Researcher: The target is a Streptomyces YlxR family protein, or possibly one domain of it: MSGRTRVQACPERTCIGCRQRSARDDLLRAVVIEGRCVPDPRGTLPGRGAYVHPVPACYELAVRRRAFPRAYRTQGPLDTGELARLIGRAEAQETHQT

The starting binder is a nanobody: QVQLVESGGGLVQAGGSLRLSCAASGRTSGIKNIGWFRQAPGKEREFVAVVNLKLDITDYAHSVKGRFTISRDNAKNTVYLQMNSLKPEDTAVYYCAVSFGLRSGGPYDYWGQGTQVTVSS

Predicted starting complex, target first:
Amino acid sequence: MSGRTRVQACPERTCIGCRQRSARDDLLRAVVIEGRCVPDPRGTLPGRGAYVHPVPACYELAVRRRAFPRAYRTQGPLDTGELARLIGRAEAQETHQT
Amino acid sequence: QVQLVESGGGLVQAGGSLRLSCAASGRTSGIKNIGWFRQAPGKEREFVAVVNLKLDITDYAHSVKGRFTISRDNAKNTVYLQMNSLKPEDTAVYYCAVSFGLRSGGPYDYWGQGTQVTVSS
Repeated sequence: MSGRTRVQACPERTCIGCRQRSARDDLLRAVVIEGRCVPDPRGTLPGRGAYVHPVPACYELAVRRRAFPRAYRTQGPLDTGELARLIGRAEAQETHQT
Repeated sequence: QVQLVESGGGLVQAGGSLRLSCAASGRTSGIKNIGWFRQAPGKEREFVAVVNLKLDITDYAHSVKGRFTISRDNAKNTVYLQMNSLKPEDTAVYYCAVSFGLRSGGPYDYWGQGTQVTVSS
């Protein structure tokens, strides 16, 4: 394979925080496993996925709007801490270019 | 636009080790994932390992977990694949690939030419 010969339109998904549509490949997928919101950066974990921009603003909007429980149609509390920590790391990495 | 150079392949006895390198050059800003794939004769290319540079996470195919380790140089777009406890089933051409999308499952935008790994019994 010598490189890309054709680019098909990337599927779009809606960020559950800001509600803007983006290419799926620019959003972080997460699924629920036993009450935990598990990041799925490969997009390979089974189950219903929710998509969010990996930035604190979109994560905080999703939390305030109760978007995670709604997206997964789950009852009871969800632990989103792993997702929050990952998004915080990604944001810090982008600011290191100063 | 991006060039990928694999190195470190060769012939090794079963149980041995090899370390592959992948150096990315050219317009490398914006690379989100660097992955390793392999293709054995008569088989489809399969995923081996990936590092997501933005999220700083790694993942592996089930068949290589515990034996292979992907790592990167902190200062550059270079990754390594340490392959330990090699088996004849690991014989393949190993390819490096990069992706500009956040999703590490693909698609991958640029591919190297590959390096042969042969594991003799």

Where do they meet?

Modeller: Numbering sequentially along each chain, the binder's CDR2 puts Lys54, Leu55 and Ile57 against a target helix carrying Leu86, Ala90 and Glu94, with Ile57 also reaching the loop residue Pro41. Binder Phe47 and Asp59 meet target Arg42. In CDR3, residues 102 to 104 lie along target residues 24 to 28 and 41 to 43, while Asp109 pairs with target Arg4. All structures and binding effects here are a model's reasonable guesses, not measurements.

Researcher: Does I57W give the target a stronger predicted partner?

Modeller: Yes, a much stronger one. Ile57 touches target Pro41 and Leu86; tryptophan keeps both and adds Arg42, so its broad ring probably bridges loop and helix better. Binder Leu55 also gains Pro41, although Arg103 loses its hold on target Asp25. This mutant becomes the parent, the design that mutations build on.

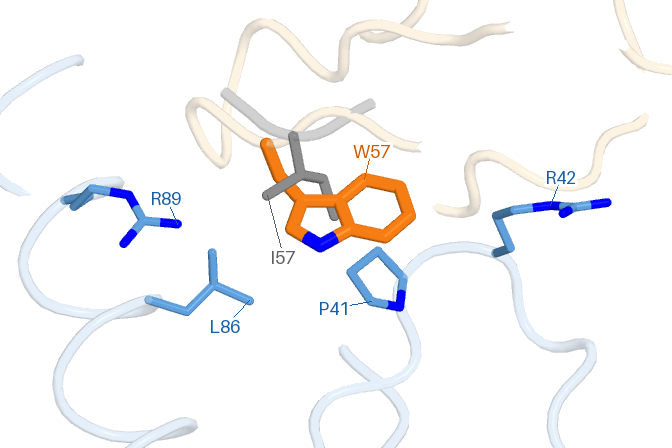
I57W beside target Pro41, Arg42, Leu86 and Arg89, with the old side chain gray, the new one orange and target residues blue. These views use one predicted model apiece and draw its polar contacts as dashes; some don't hold up in repeat predictions, and the text doesn't count them.

Researcher: Does K54L/F100H hurt predicted binding?

Modeller: No, it helps, and both mutations carry forward. Lys54's salt bridge to target Glu94 gives way to leucine packing against Ala90 and Glu94. Exposed salt bridges often contribute little, so this may be a good trade, but F100H could matter too, though neither residue there steadily touches the target. Among other adjustments, binder Val50 gains target Arg42 and Arg103 returns to Asp25, while Gly105 loses a backbone hydrogen bond to Arg42.

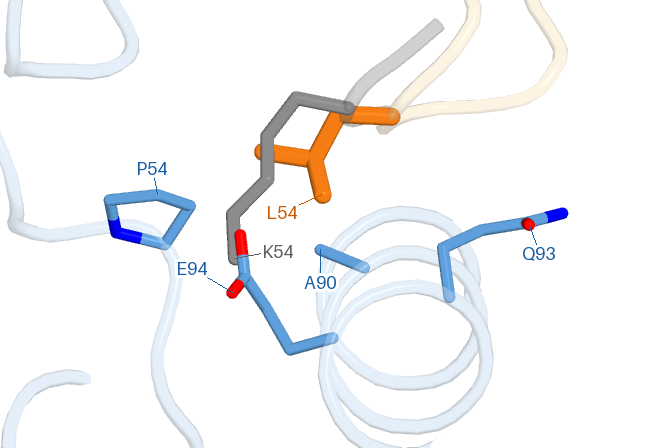
K54L with target Pro54, Ala90, Gln93 and Glu94.

Researcher: Does W57L make the modelled binder weaker?

Modeller: Yes, far weaker. Leucine still reaches target Pro41 and Leu86, but both it and binder Val50 lose Arg42. Isoleucine misses that arginine too, which suggests that being hydrophobic is insufficient here and the large ring matters. Trp57 stays.

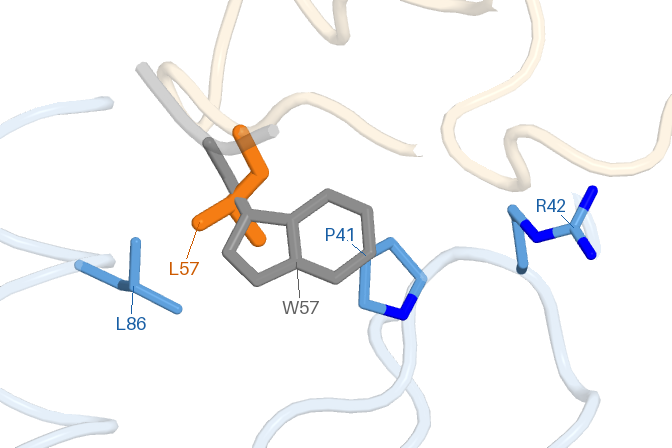
W57L with target Pro41, Arg42 and Leu86.

Researcher: Is L54F/L102K predicted to be a stronger partner than the parent?

Modeller: No, a much weaker one, with no reliable binding position. The parent's Leu102 nestles against target Asp26, Leu27, Leu28 and Pro54, a partly nonpolar patch that may resist a charge. Phenylalanine could also be too bulky beside target Ala90; the two effects cannot be separated.

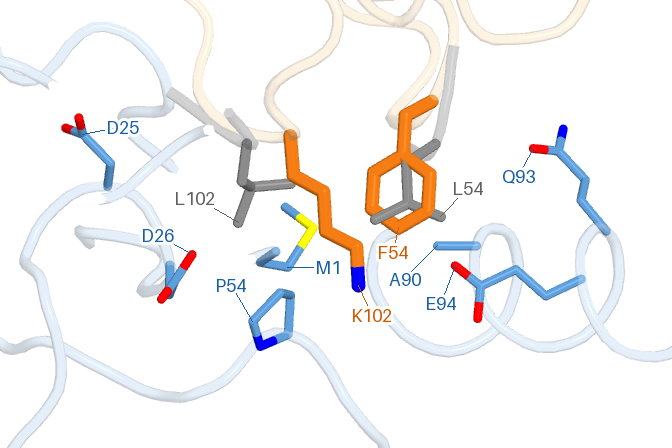
L54F/L102K with target Asp25, Asp26, Pro54, Ala90 and Glu94.

Researcher: Before D56T/Y108W goes on an order sheet, is it expected to hurt binding?

Modeller: No, it helps in the prediction, making this the new parent. Binder residue 56 keeps its backbone hydrogen bond to target Arg89, and threonine adds packing against that arginine. That may explain the gain, although Y108W could contribute indirectly; neither aromatic has a steady target contact.

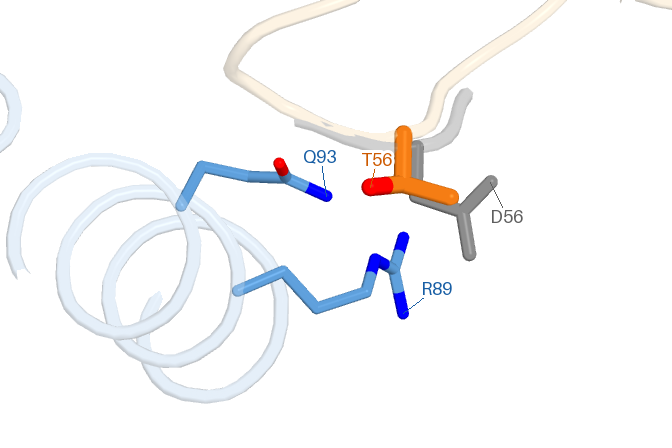
D56T with target Arg89 and Gln93.

Researcher: Does S104R weaken predicted binding?

Modeller: Yes, greatly, and the model cannot place the binder with confidence. Ser104 lies against target Pro41 and Arg42, with a hydrogen bond between its backbone and Pro41's. Arginine probably crowds that close approach while bringing a positive charge up to Arg42.

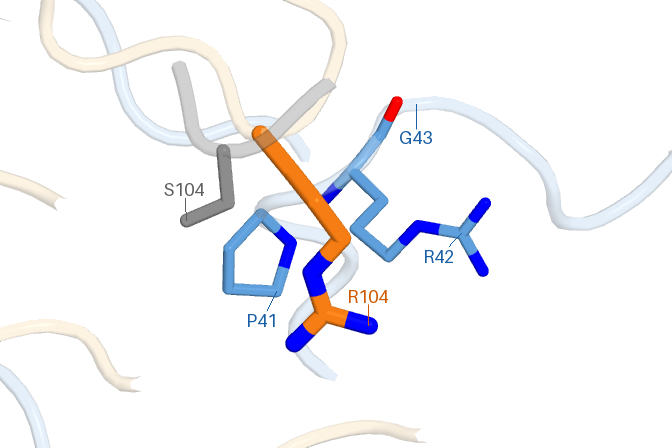
S104R laid onto the parent's pose, with target Pro41, Arg42 and Gly43.

Researcher: Does L54K/R103G make a stronger partner in the model?

Modeller: No, a far weaker one. Lys54 restores the salt bridge to target Glu94, but Gly103 only grazes Asp25 and Pro41. Arg103 packs against target Arg24 and Asp25 and hydrogen-bonds to the backbones of Asp25 and Arg42, apparently offsetting its like charge near Arg24. The binder also shifts: Leu55 loses target Leu86, and both Leu55 and Thr56 lose their bonds to Arg89. Either mutation could contribute.

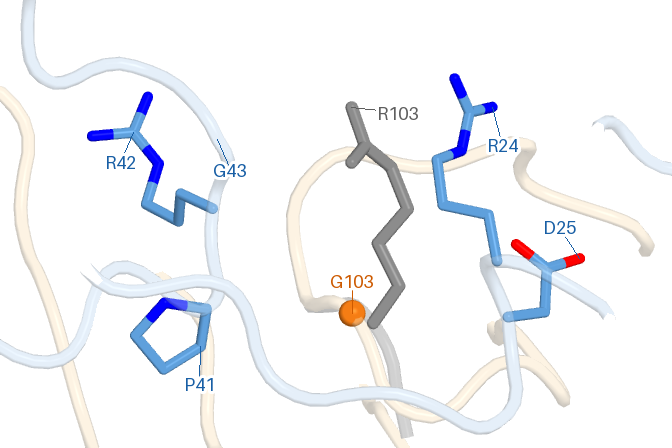
R103G with target Arg24, Asp25, Pro41, Arg42 and Gly43.

Researcher: Would L54M/R103W hurt computed binding?

Modeller: Yes, it suffers. Trp103 spreads across target Arg24, Asp25, Arg29, Arg42, Gly43 and Tyr51, but without the arginine's hydrogen bonds. Met54 only brushes the target helix, and binder Leu55 loses its bond to Arg89. Broader packing at 103 seemingly cannot cover these combined losses.

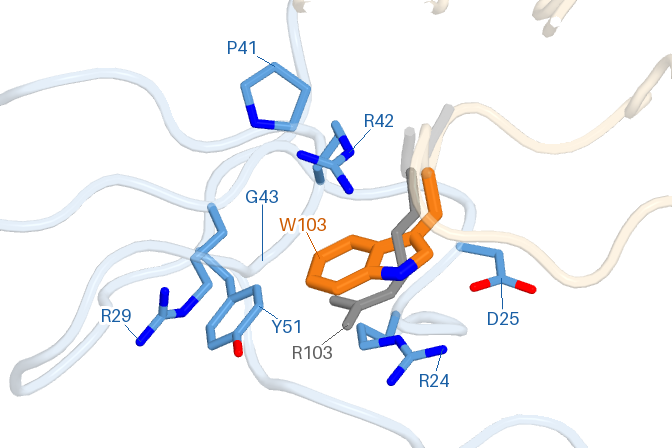
R103W with target Arg24, Asp25, Arg29, Arg42, Gly43 and Tyr51.

Researcher: Does Y110D make this a weaker binder in the prediction?

Modeller: No, it is about unchanged. Neither tyrosine nor aspartate holds a steady contact with the target, so the new charge apparently finds no partner. The parent stays.

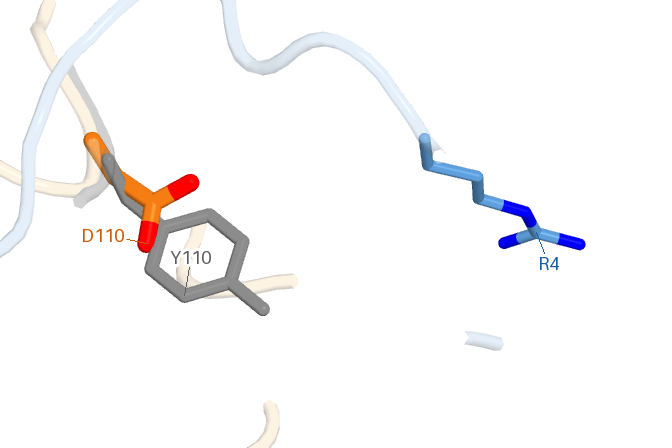
Y110D with target Arg4.

Researcher: Does V50T/L55F give the target a stronger predicted partner?

Modeller: No, a much weaker one, with no dependable pose. The parent's Val50 rests against target Arg42, while Leu55 fits against Pro41 and Leu86 and bonds to Arg89 through its backbone. Threonine makes the first site more polar and phenylalanine may overfill the second; either could be responsible.

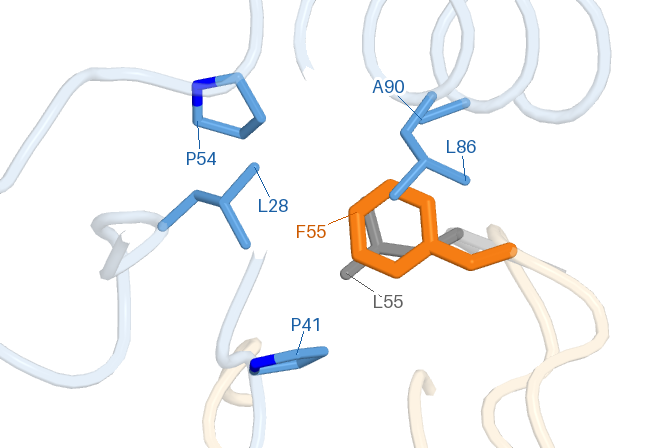
L55F with target Leu28, Pro41, Pro54, Leu86 and Ala90.

Researcher: Is T56E expected to hurt binding?

Modeller: No, it is essentially neutral in the model. Glutamate still packs against target Arg89, and exchanges the backbone bond to it for a hydrogen bond to Gln93. That looks like an even trade, and no salt bridge appears despite the opposite charges. Thr56 stays.

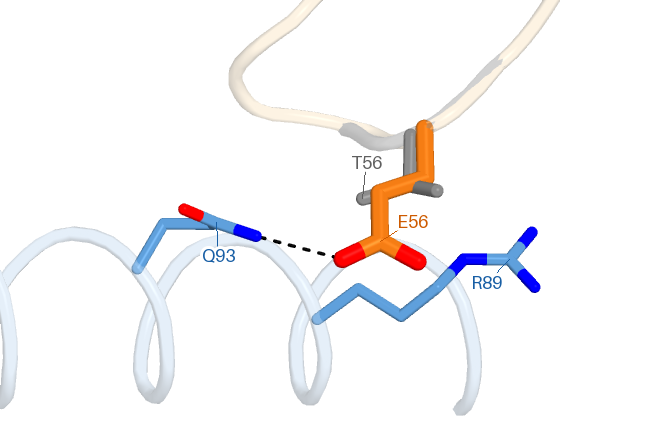
T56E with target Arg89 and Gln93.

Researcher: Does P107L/D109L weaken the modelled binding?

Modeller: Yes, severely, leaving the binder's placement uncertain. In the parent, Pro107 only skims target Asp25 and Asp109 only skims Arg4, so direct contacts explain little. These residues may instead help hold CDR3 in shape.

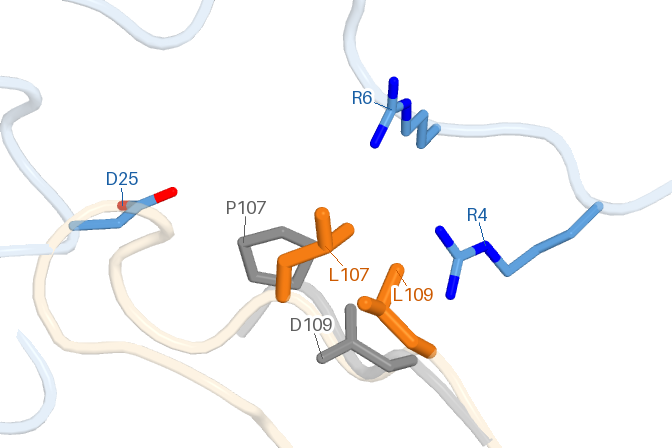
P107L/D109L laid onto the parent's pose, with target Arg4, Arg6 and Asp25.

Researcher: Is R103K/Y110W a stronger partner by prediction?

Modeller: No, a far weaker one. Lys103 keeps the charge but has no steady target contact, the binder shifts, and its Trp57 loses target Leu86. Residue 110 remains out of steady contact. Since that position tolerates aspartate, I suspect the loss of arginine's flat, hydrogen-bonding head, though Trp110 is not cleared.

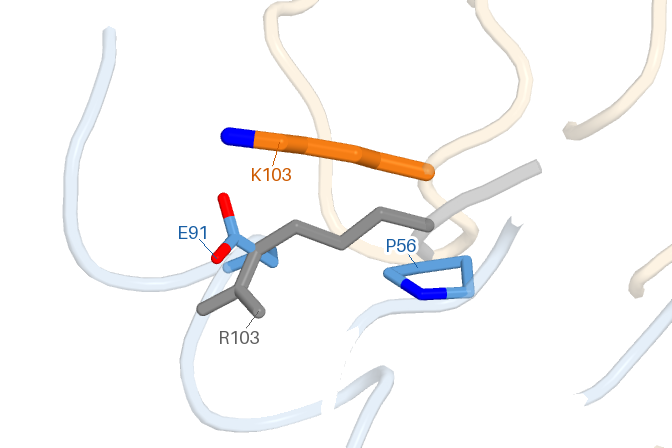
R103K with the parent laid onto the mutant's pose, showing target Pro56 and Glu91.

Researcher: Would L53V/S104Y hurt predicted binding?

Modeller: Yes, badly, and no trustworthy complex emerges. Binder Leu53 hardly reaches target Gln93, whereas Ser104 sits right against Pro41 and Arg42. Tyrosine may be too large there, as arginine seems to be, but the valine's share is unknown.

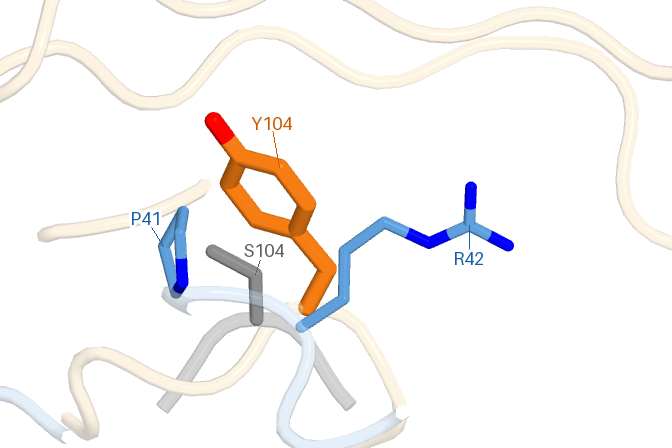
S104Y with target Pro41 and Arg42.

Researcher: Does L55N/S104G make the computed binding weaker?

Modeller: Yes, much weaker, without a convincing pose. Asparagine puts a polar group where Leu55 meets the nonpolar target Pro41 and Leu86. Glycine removes Ser104's side chain and may loosen the backbone that bonds to Pro41. Both are plausible causes.

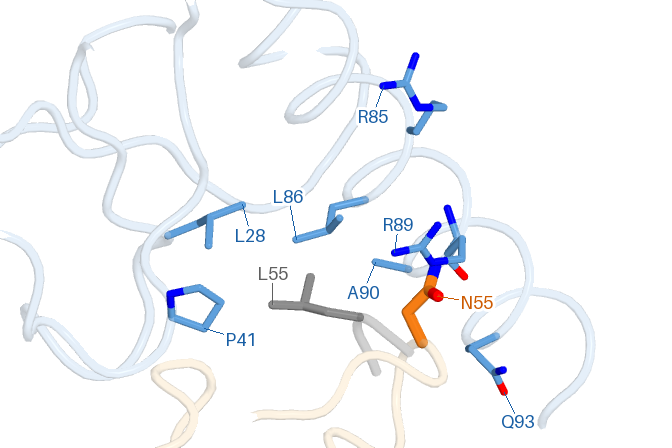
L55N laid onto the parent's pose, with target Leu28, Pro41, Leu86, Arg89 and Ala90.

Researcher: Does L54I/S104N offer a stronger partner in the model?

Modeller: No, a much weaker one that cannot be confidently placed. Isoleucine branches nearer the backbone than Leu54, which could spoil the fit against target Ala90 and Glu94. Asparagine, though only modestly larger than serine, may still crowd target Pro41 and Arg42. Neither effect is isolated.

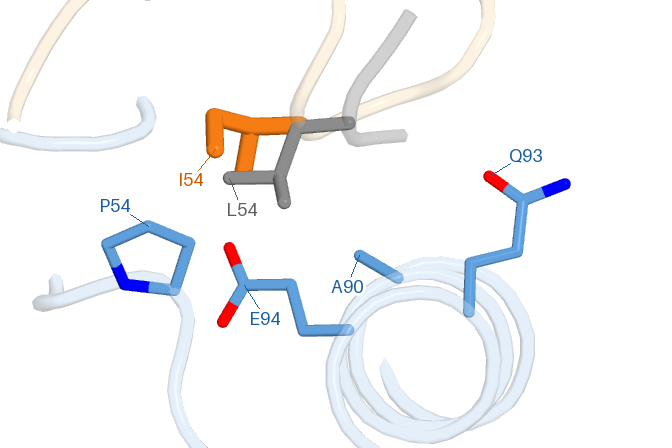
L54I with target Pro54, Ala90, Gln93 and Glu94.

Researcher: Before ordering T56D/L102A, should I expect it to hurt binding?

Modeller: Yes, the predicted loss is large and the pose unresolved. Asp56 is compatible with a bound pose in earlier parents, so suspicion falls mainly on Ala102. A methyl group probably cannot fill leucine's place against target Asp26, Leu27, Leu28 and Pro54.

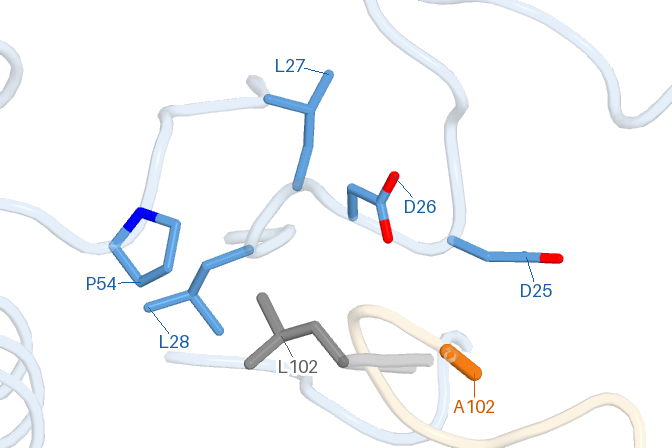
L102A laid onto the parent's pose, with target Asp25, Asp26, Leu27, Leu28 and Pro54.

Researcher: Does L53K/Y110A make a weaker predicted binder?

Modeller: Yes, far weaker. Leu53's faint touch on target Gln93 disappears, and residue 110 has no steady contact either way. Nearby, binder Leu55 loses its bond to target Arg89 and Thr56 its packing there. CDR2 may be disturbed, but the contacts don't fully explain so large a drop.

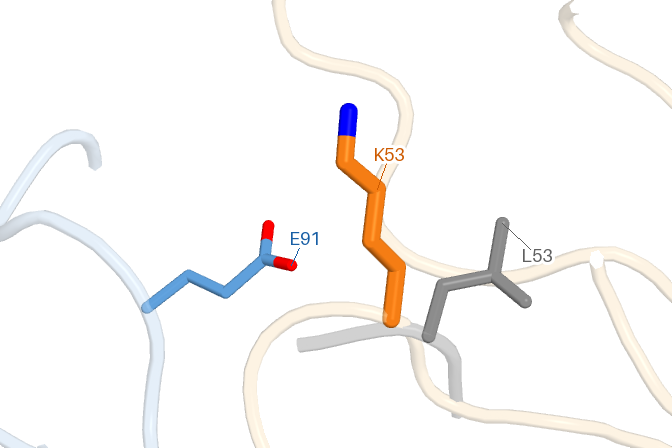
L53K with target Glu91.

Researcher: Is L102G/D109S expected to be a stronger partner than the parent?

Modeller: No, a far weaker one, with no reliable pose. Glycine removes the side chain that packs on target residues 26 to 28 and Pro54, and may loosen the backbone bonded to Asp25. Serine removes a charge only marginally in touch with target Arg4. Lost leucine packing is the likelier cause, though both could count.

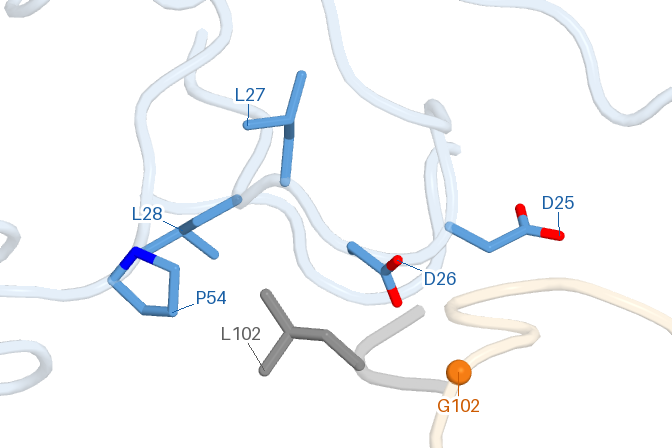
L102G laid onto the parent's pose, with target Asp25, Asp26, Leu27, Leu28 and Pro54.

Researcher: Which design comes out best overall?

Modeller: The one carrying K54L/D56T/I57W/F100H/Y108W, with a confidently modelled interface and far better predicted binding than the start: QVQLVESGGGLVQAGGSLRLSCAASGRTSGIKNIGWFRQAPGKEREFVAVVNLLLTWTDYAHSVKGRFTISRDNAKNTVYLQMNSLKPEDTAVYYCAVSHGLRSGGPWDYWGQGTQVTVSS

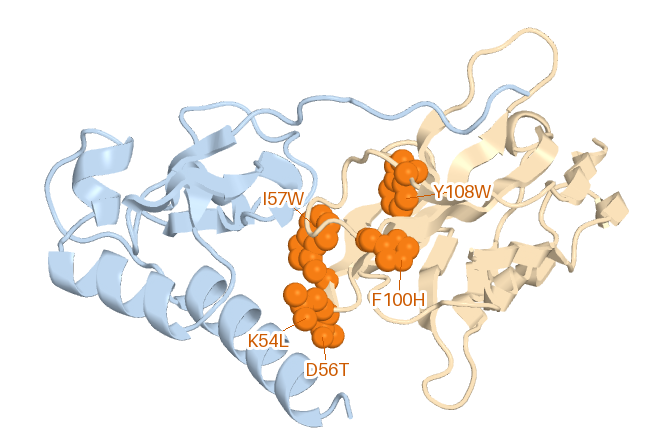
The whole final complex, with the target pale blue, the binder pale orange and side chains that differ from the start as orange spheres.

Researcher: So what does this target want from a binder?

Modeller: In CDR2, the predictions most clearly favor tryptophan at 57, spanning target Pro41, Arg42 and Leu86. Binder Phe47, Val50 and the salt-bridging Asp59 also gather around Arg42. The best design has leucines at 54 and 55 along the target helix, and at 56 either threonine or glutamate packs acceptably against target Arg89.

In CDR3, they favor leucine at 102 for the patch around target Leu27, Leu28 and Pro54, arginine at 103 for hydrogen bonding to the target backbone, and a small serine at 104 beside target Pro41.

They argue against a smaller aliphatic residue at 57 or arginine at 104. With less certainty, because those mutations come in pairs, they also disfavor shrinking or charging 102, other replacements at 54, 55, 103 or 104, and assuming that lightly contacting positions such as 53, 107 and 109 are free to change.